Biochemist: The target is the chaperone protein TorD from Ignatzschineria: MKKMKQRAHEASMMAQLRSEIYQWFAQVFSKELEKEEIQIYQDGALNTIFDLFIEIGLSLEVERFQAAITDLAKITDPELELKADFAACFLLDEKNGAMPYASLYLSEDGMMYSEAERKMRELLSKSGLMILESFKEPSDHLAIYLSLLHKWCQQLREEIENESNISEYLYNEYLAQKTFIDDGILLWLPSWNDRLNRIAHCQTGFYQALGALLVAFLFAESDFLANELQN

The starting binder is a nanobody: QVQLVESGGGLVQAGGSLRLSCAASGFISDSATSAWYRQAPGKQRELVAAILGNGRIIYADFVKGRFTISRGNAKNTVYLQMNSLSVEDTAVYYCATITRESSILYKTYWGQGTQVTVSS

Numbering each chain sequentially, where do they meet?

Structural biologist: On a largely helical patch with flanking loops. These structures and outcomes are all computed, with no experimental support. The binder's CDR2 lies against target residues from Leu80 to Ala88, its framework residues Tyr37 and Leu47 meet target Leu92, and its CDR3 reaches target Glu32, Leu91 and Phe135.

Biochemist: The first mutant changes binder leucine 52 to alanine and isoleucine 104 to valine. The originals touch target Ala84 and Phe135, respectively. Is predicted binding preserved, improved or reduced?

Structural biologist: Greatly reduced, so the starting design remains the incumbent, our best so far. No reliable docking emerges. Both replacements remove hydrophobic surface, which may matter, but this pair cannot separate their effects.

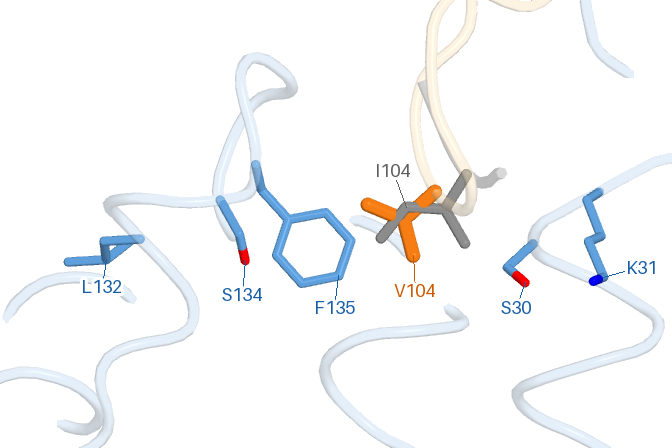
Isoleucine 104 to valine near target Ser30 and Phe135, with the old side chain gray, the new one orange and target residues blue. Each close-up shows one of several predicted models, with close polar atoms joined by dashes; only those that persist from model to model count as bonds in the text.

Biochemist: Binder Arg100 forms a salt bridge with target Glu34 but sits near the positive Lys31. Does arginine 100 to serine make the binder stick better?

Structural biologist: No, predicted binding stays roughly where it was, and the incumbent stands. Serine only grazes target Glu32. Binder Tyr106 loses its hydrogen bonds to that residue, while binder Thr33 gains contact with target Leu92. Relief from charge repulsion may offset the lost attractions.

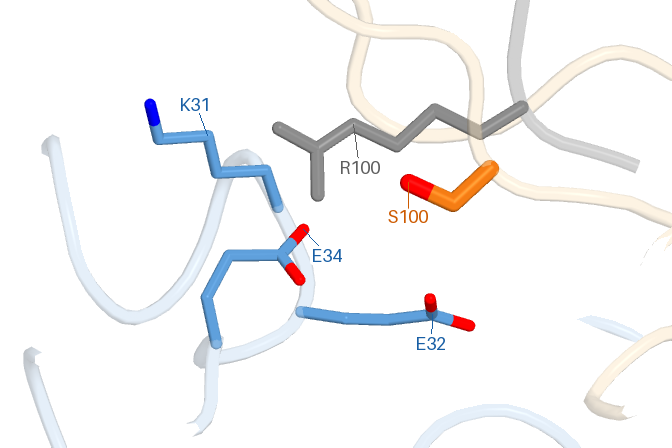
Arginine 100 to serine beside target Lys31, Glu32 and Glu34.

Biochemist: Binder Arg56 pairs with target Glu81 and Asp85, hydrogen-bonds to the His201 backbone and touches Gln203. Does changing arginine 56 to tryptophan cost affinity?

Structural biologist: Yes, predicted affinity falls sharply, and the replacement is dropped. There is no dependable model of the complex, but a bulky, neutral ring is probably a poor substitute for a flexible positive side chain between two acids.

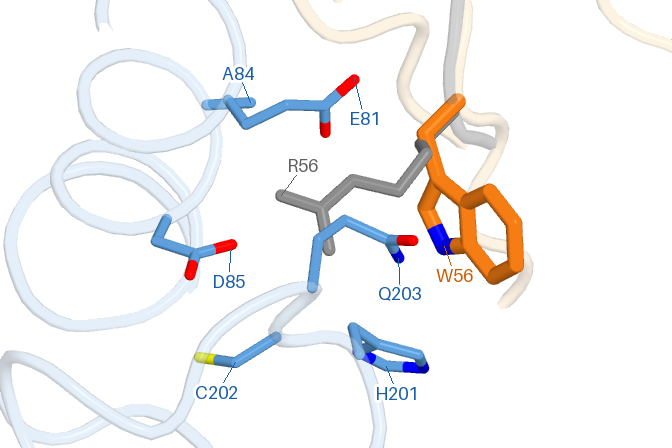
Arginine 56 to tryptophan among target Glu81, Asp85 and His201.

Biochemist: Binder Asn54 touches target Leu80, Glu81 and Ala84, with a hydrogen bond to Glu81. What happens to binding following asparagine 54 to tyrosine?

Structural biologist: It is predicted to improve, making this the incumbent. The tyrosine rests against target Lys83, and the binder shifts. Its framework now reaches target Lys95, through packing by Gln44 and a salt bridge from Glu46, although binder Arg56 loses its bonds to target Asp85 and His201. An aromatic ring suits lysine's long hydrocarbon stem, but the gain may owe as much to the repositioning.

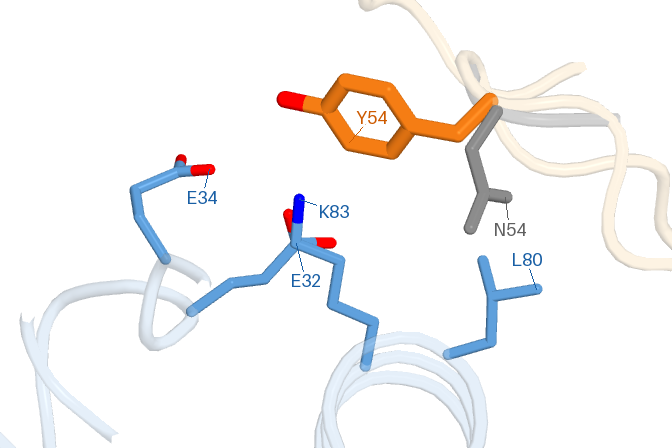
Asparagine 54 to tyrosine near target Leu80 and Lys83, with the old binder laid onto the new pose.

Biochemist: Binder Arg56 now lies against target Leu80 and Ala84 and pairs with Glu81, while binder Ile98 skims target Leu91 and Leu92. Do arginine 56 to lysine and isoleucine 98 to leucine tighten binding?

Structural biologist: No, modelled binding worsens, so neither is kept. Lysine retains arginine's contacts, and leucine settles against target Leu92. However, CDR3 gains some contacts and loses others, including that between binder Tyr106 and target Phe86. The contacts do not clearly explain the decline or single out either replacement.

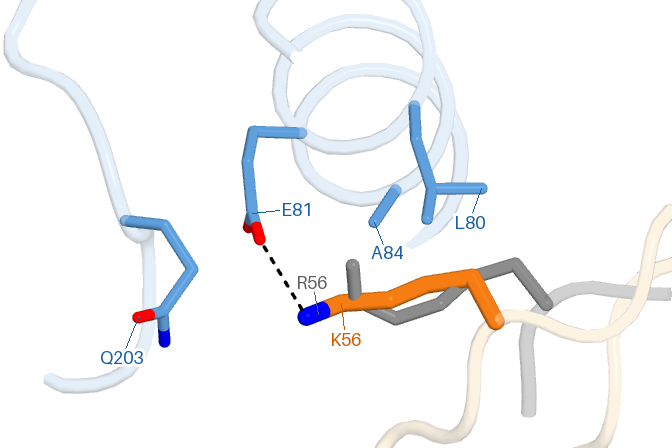
Arginine 56 to lysine beside target Leu80, Glu81 and Ala84.

Biochemist: In the incumbent, binder Ile58 touches target Ala84, and binder Ile104 touches target Ala143. Does the mutant with isoleucine 58 to alanine and isoleucine 104 to asparagine lose affinity?

Structural biologist: Yes, a large loss is predicted, and the incumbent stays. No convincing bound arrangement appears. Shortening residue 58 could leave a gap over the target helix, though the polar replacement at 104 may contribute too.

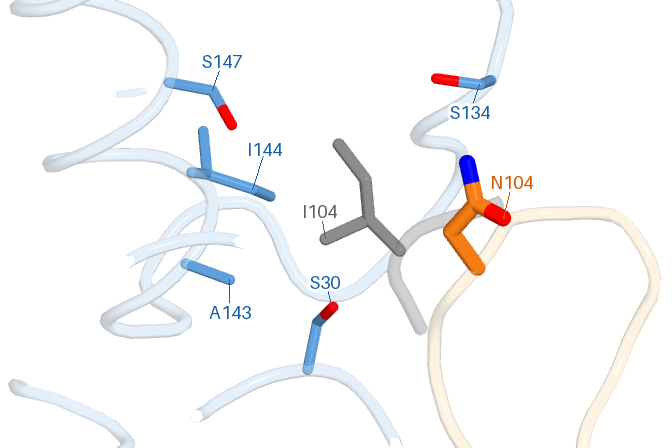
Isoleucine 104 to asparagine near target Ser30, Ala143 and Ile144.

Biochemist: Next come binder tyrosine 54 to asparagine and isoleucine 104 to valine, at the contacts with target Lys83 and Ala143. Is binding preserved, improved or reduced?

Structural biologist: Reduced in the prediction, so Tyr54 stays. The binder shifts, Asn54 recovers its hydrogen bond to target Glu81, and the framework contacts with target Lys95 disappear, consistent with tyrosine favoring a better orientation. This mutant is also just the starting design with Val104, and it still docks, which points toward Ala52 as the first mutant's main problem.

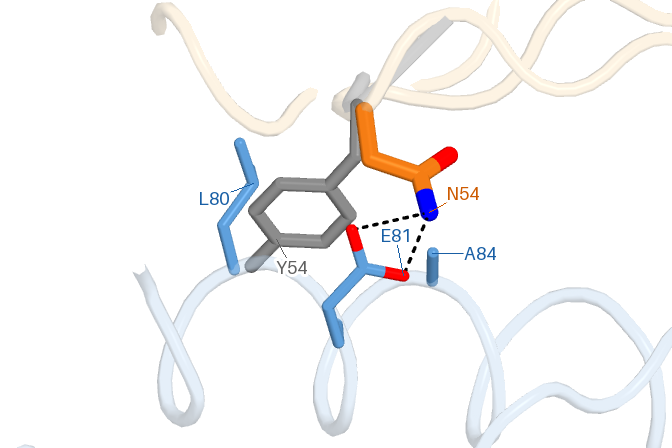
Tyrosine 54 to asparagine near target Leu80, Glu81 and Ala84, with the old binder laid onto the new pose.

Biochemist: Binder Ser103 only brushes target Ser30. Does serine 103 to tyrosine give a better grip?

Structural biologist: No, expected binding is far worse, and serine is retained. The mutant cannot be placed with confidence. Perhaps there is too little room for a ring, or it alters the shape of CDR3.

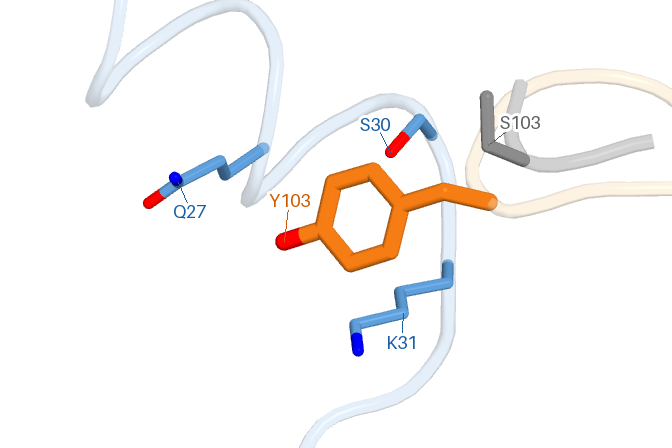
Serine 103 to tyrosine near target Gln27, Ser30 and Lys31, with the mutant laid onto the earlier pose.

Biochemist: Take binder arginine 56 to tyrosine with isoleucine 104 to threonine. The arginine meets target Leu80, Glu81 and Ala84, and the isoleucine meets Ala143. Is affinity lost?

Structural biologist: Yes, computed affinity drops steeply, and neither is carried forward. No trustworthy complex is available to inspect. As with tryptophan, losing the charge that pairs with target Glu81 is a plausible cause, but threonine's share is unknown.

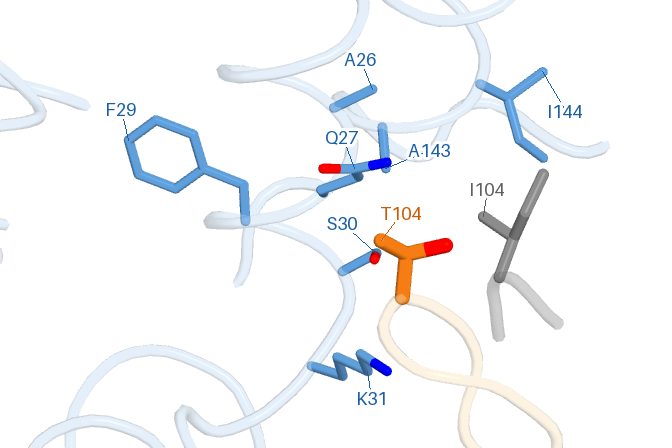
Isoleucine 104 to threonine near target Ser30, Ala143 and Ile144, with the mutant laid onto the earlier pose.

Biochemist: Binder Ile57 has no consistent target contact, while Ile104 still touches target Ala143. How does binding respond to isoleucine 57 to threonine plus isoleucine 104 to serine?

Structural biologist: It improves in the model, and both enter the incumbent. Neither new residue holds a steady contact, but binder Tyr106 gains packing against target Lys31 and a hydrogen bond to the Glu32 backbone. The benefit may be indirect, through how the loops settle, and cannot be assigned to either replacement alone.

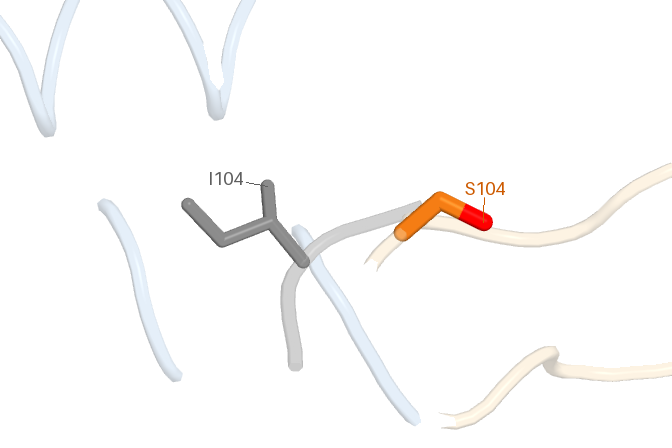
Isoleucine 104 to serine, with the old binder laid onto the new pose and no target residue close enough to draw.

Biochemist: Binder Tyr106 also touches target Phe86 and Leu91. Binder Arg100 now leans on target Lys31 and hydrogen-bonds to the Ser30 backbone. Do arginine 100 to serine and tyrosine 106 to lysine help it stick?

Structural biologist: No, predicted binding becomes much worse, and the incumbent holds. The binder shifts, Ser100 has no lasting contact, and Lys106 keeps only target Leu91. Since Ser100 is tolerated in the starting design, I suspect the lost aromatic ring, although the backgrounds differ.

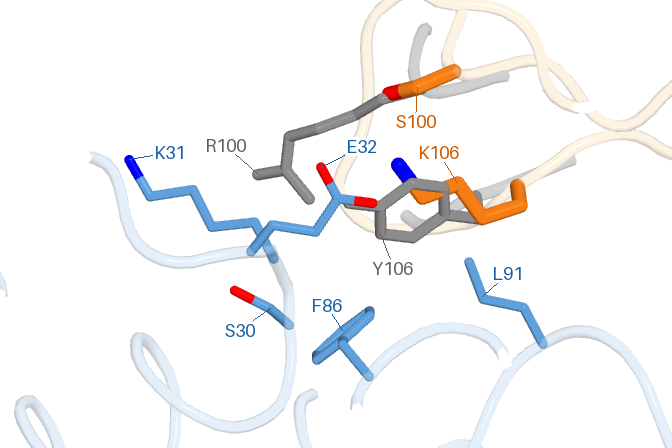
Tyrosine 106 to lysine and arginine 100 to serine near target Lys31, Glu32, Phe86 and Leu91.

Biochemist: Binder Leu52 sits against target Lys83 and Ala84. Does the leucine 52 to isoleucine mutant lose affinity?

Structural biologist: No, it gains predicted affinity and becomes the incumbent. Isoleucine keeps both contacts and adds target Ala87, while binder Leu105 picks up target Phe135. Branching closer to the backbone probably fits the same hydrophobic volume more snugly against this alanine-rich helix face.

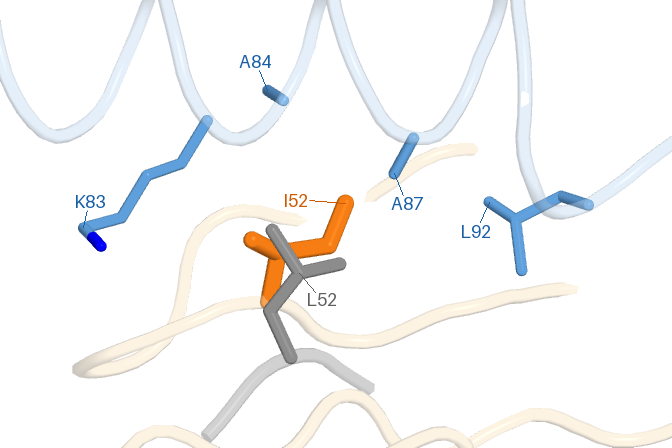
Leucine 52 to isoleucine beside target Lys83, Ala84 and Ala87.

Biochemist: Binder Leu105 touches target Ser30, Phe135, Glu137 and His141. Is binding preserved, improved or reduced following leucine 105 to glutamine?

Structural biologist: It is predicted to be preserved, leaving the incumbent in place. Glutamine makes no persistent contact, so the contacts alone do not explain this. Leucine's packing there may contribute less than it appears to.

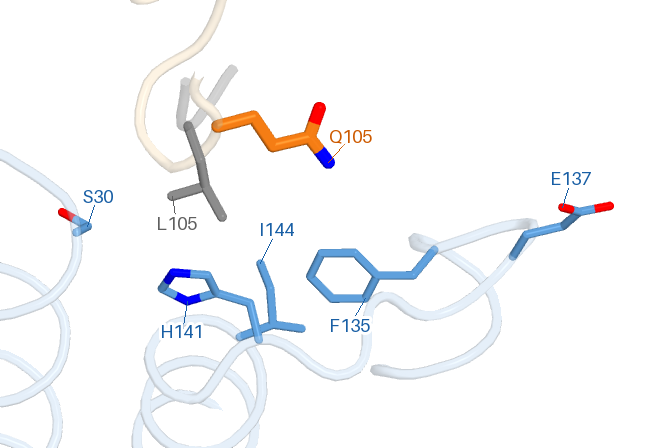
Leucine 105 to glutamine near target Ser30, Phe135, Glu137 and His141.

Biochemist: Binder Ile98 rests on target Leu91. Does isoleucine 98 to proline strengthen binding?

Structural biologist: No, computed binding is about level, and isoleucine stays. Proline touches both target Leu91 and Leu92, but binder Arg100 and Tyr106 lose their hydrogen bonds to the target backbone. Extra nonpolar contact may balance a less favorable loop shape.

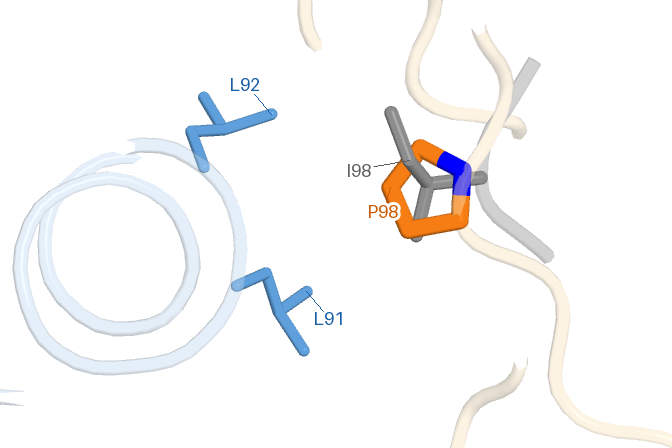
Isoleucine 98 to proline beside target Leu91 and Leu92.

Biochemist: Binder Arg56 lies along target Leu80, Glu81 and Ala84, with its salt bridge to Glu81. Does arginine 56 to alanine sacrifice affinity?

Structural biologist: Yes, predicted affinity falls, so arginine remains. Alanine reaches only target Leu80, and the missing salt bridge and packing probably account for the loss. It is milder than with the aromatic mutants, hinting that bulk adds a penalty, though their other residues differ.

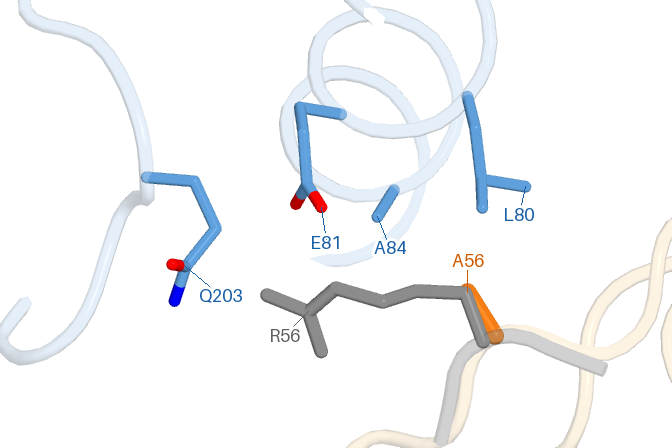
Arginine 56 to alanine near target Leu80, Glu81 and Ala84.

Biochemist: Binder Ser103 now lightly contacts target Ser134 and Phe135. Where does serine 103 to glutamate leave binding?

Structural biologist: Essentially unchanged in the prediction, so the incumbent is kept. Glutamate merely grazes target Ser134. Unlike a rigid tyrosine ring, its flexible, charged side chain may turn easily toward solvent.

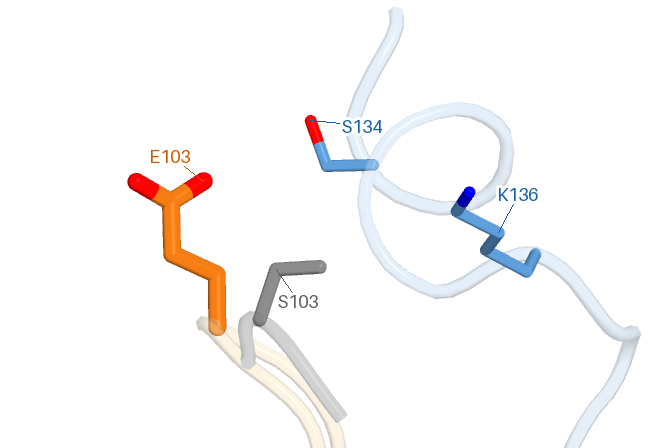
Serine 103 to glutamate near target Ser134 and Lys136.

Biochemist: Which design comes out best overall?

Structural biologist: The one combining leucine 52 to isoleucine, asparagine 54 to tyrosine, isoleucine 57 to threonine and isoleucine 104 to serine: QVQLVESGGGLVQAGGSLRLSCAASGFISDSATSAWYRQAPGKQRELVAAIIGYGRTIYADFVKGRFTISRGNAKNTVYLQMNSLSVEDTAVYYCATITRESSSLYKTYWGQGTQVTVSS

Its predicted binding is far better than the starting design's, and its interface is modelled with confidence. In this complex, binder Tyr54 rests on target Leu80, and binder Asp61 hydrogen-bonds to target His201.

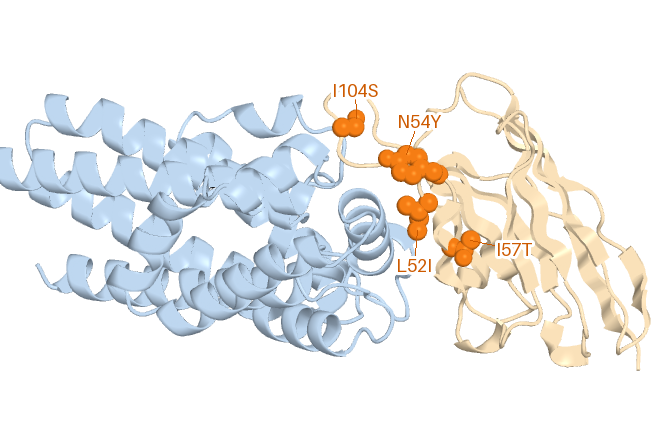
The whole final complex, with the target pale blue, the binder pale orange and side chains that differ from the start as orange spheres.

Biochemist: So what does this target want from a binder?

Structural biologist: The predictions favor a CDR2 fitted closely to the target helix from Leu80 to Ala88. That means a branched hydrophobic residue at binder position 52, preferably isoleucine, tyrosine at 54, arginine at 56 to pair with target Glu81, and probably isoleucine at 58. In CDR3, they appear to favor tyrosine at 106, packing against target Phe86 and Leu91 while bonding to the Glu32 backbone. Binder Tyr37, Leu47 and Ala50 meet target Leu92, though no mutant probes them.

Binder positions 98, 100 and 105 each tolerate a replacement, and 104 needs no large hydrophobic side chain, at least alongside Thr57. The predictions argue against tyrosine at 103 and against aromatic rings or alanine at 56. Less certainly, because the evidence comes from paired replacements, they also discourage trimming 52 or 58 to alanine and putting lysine at 106.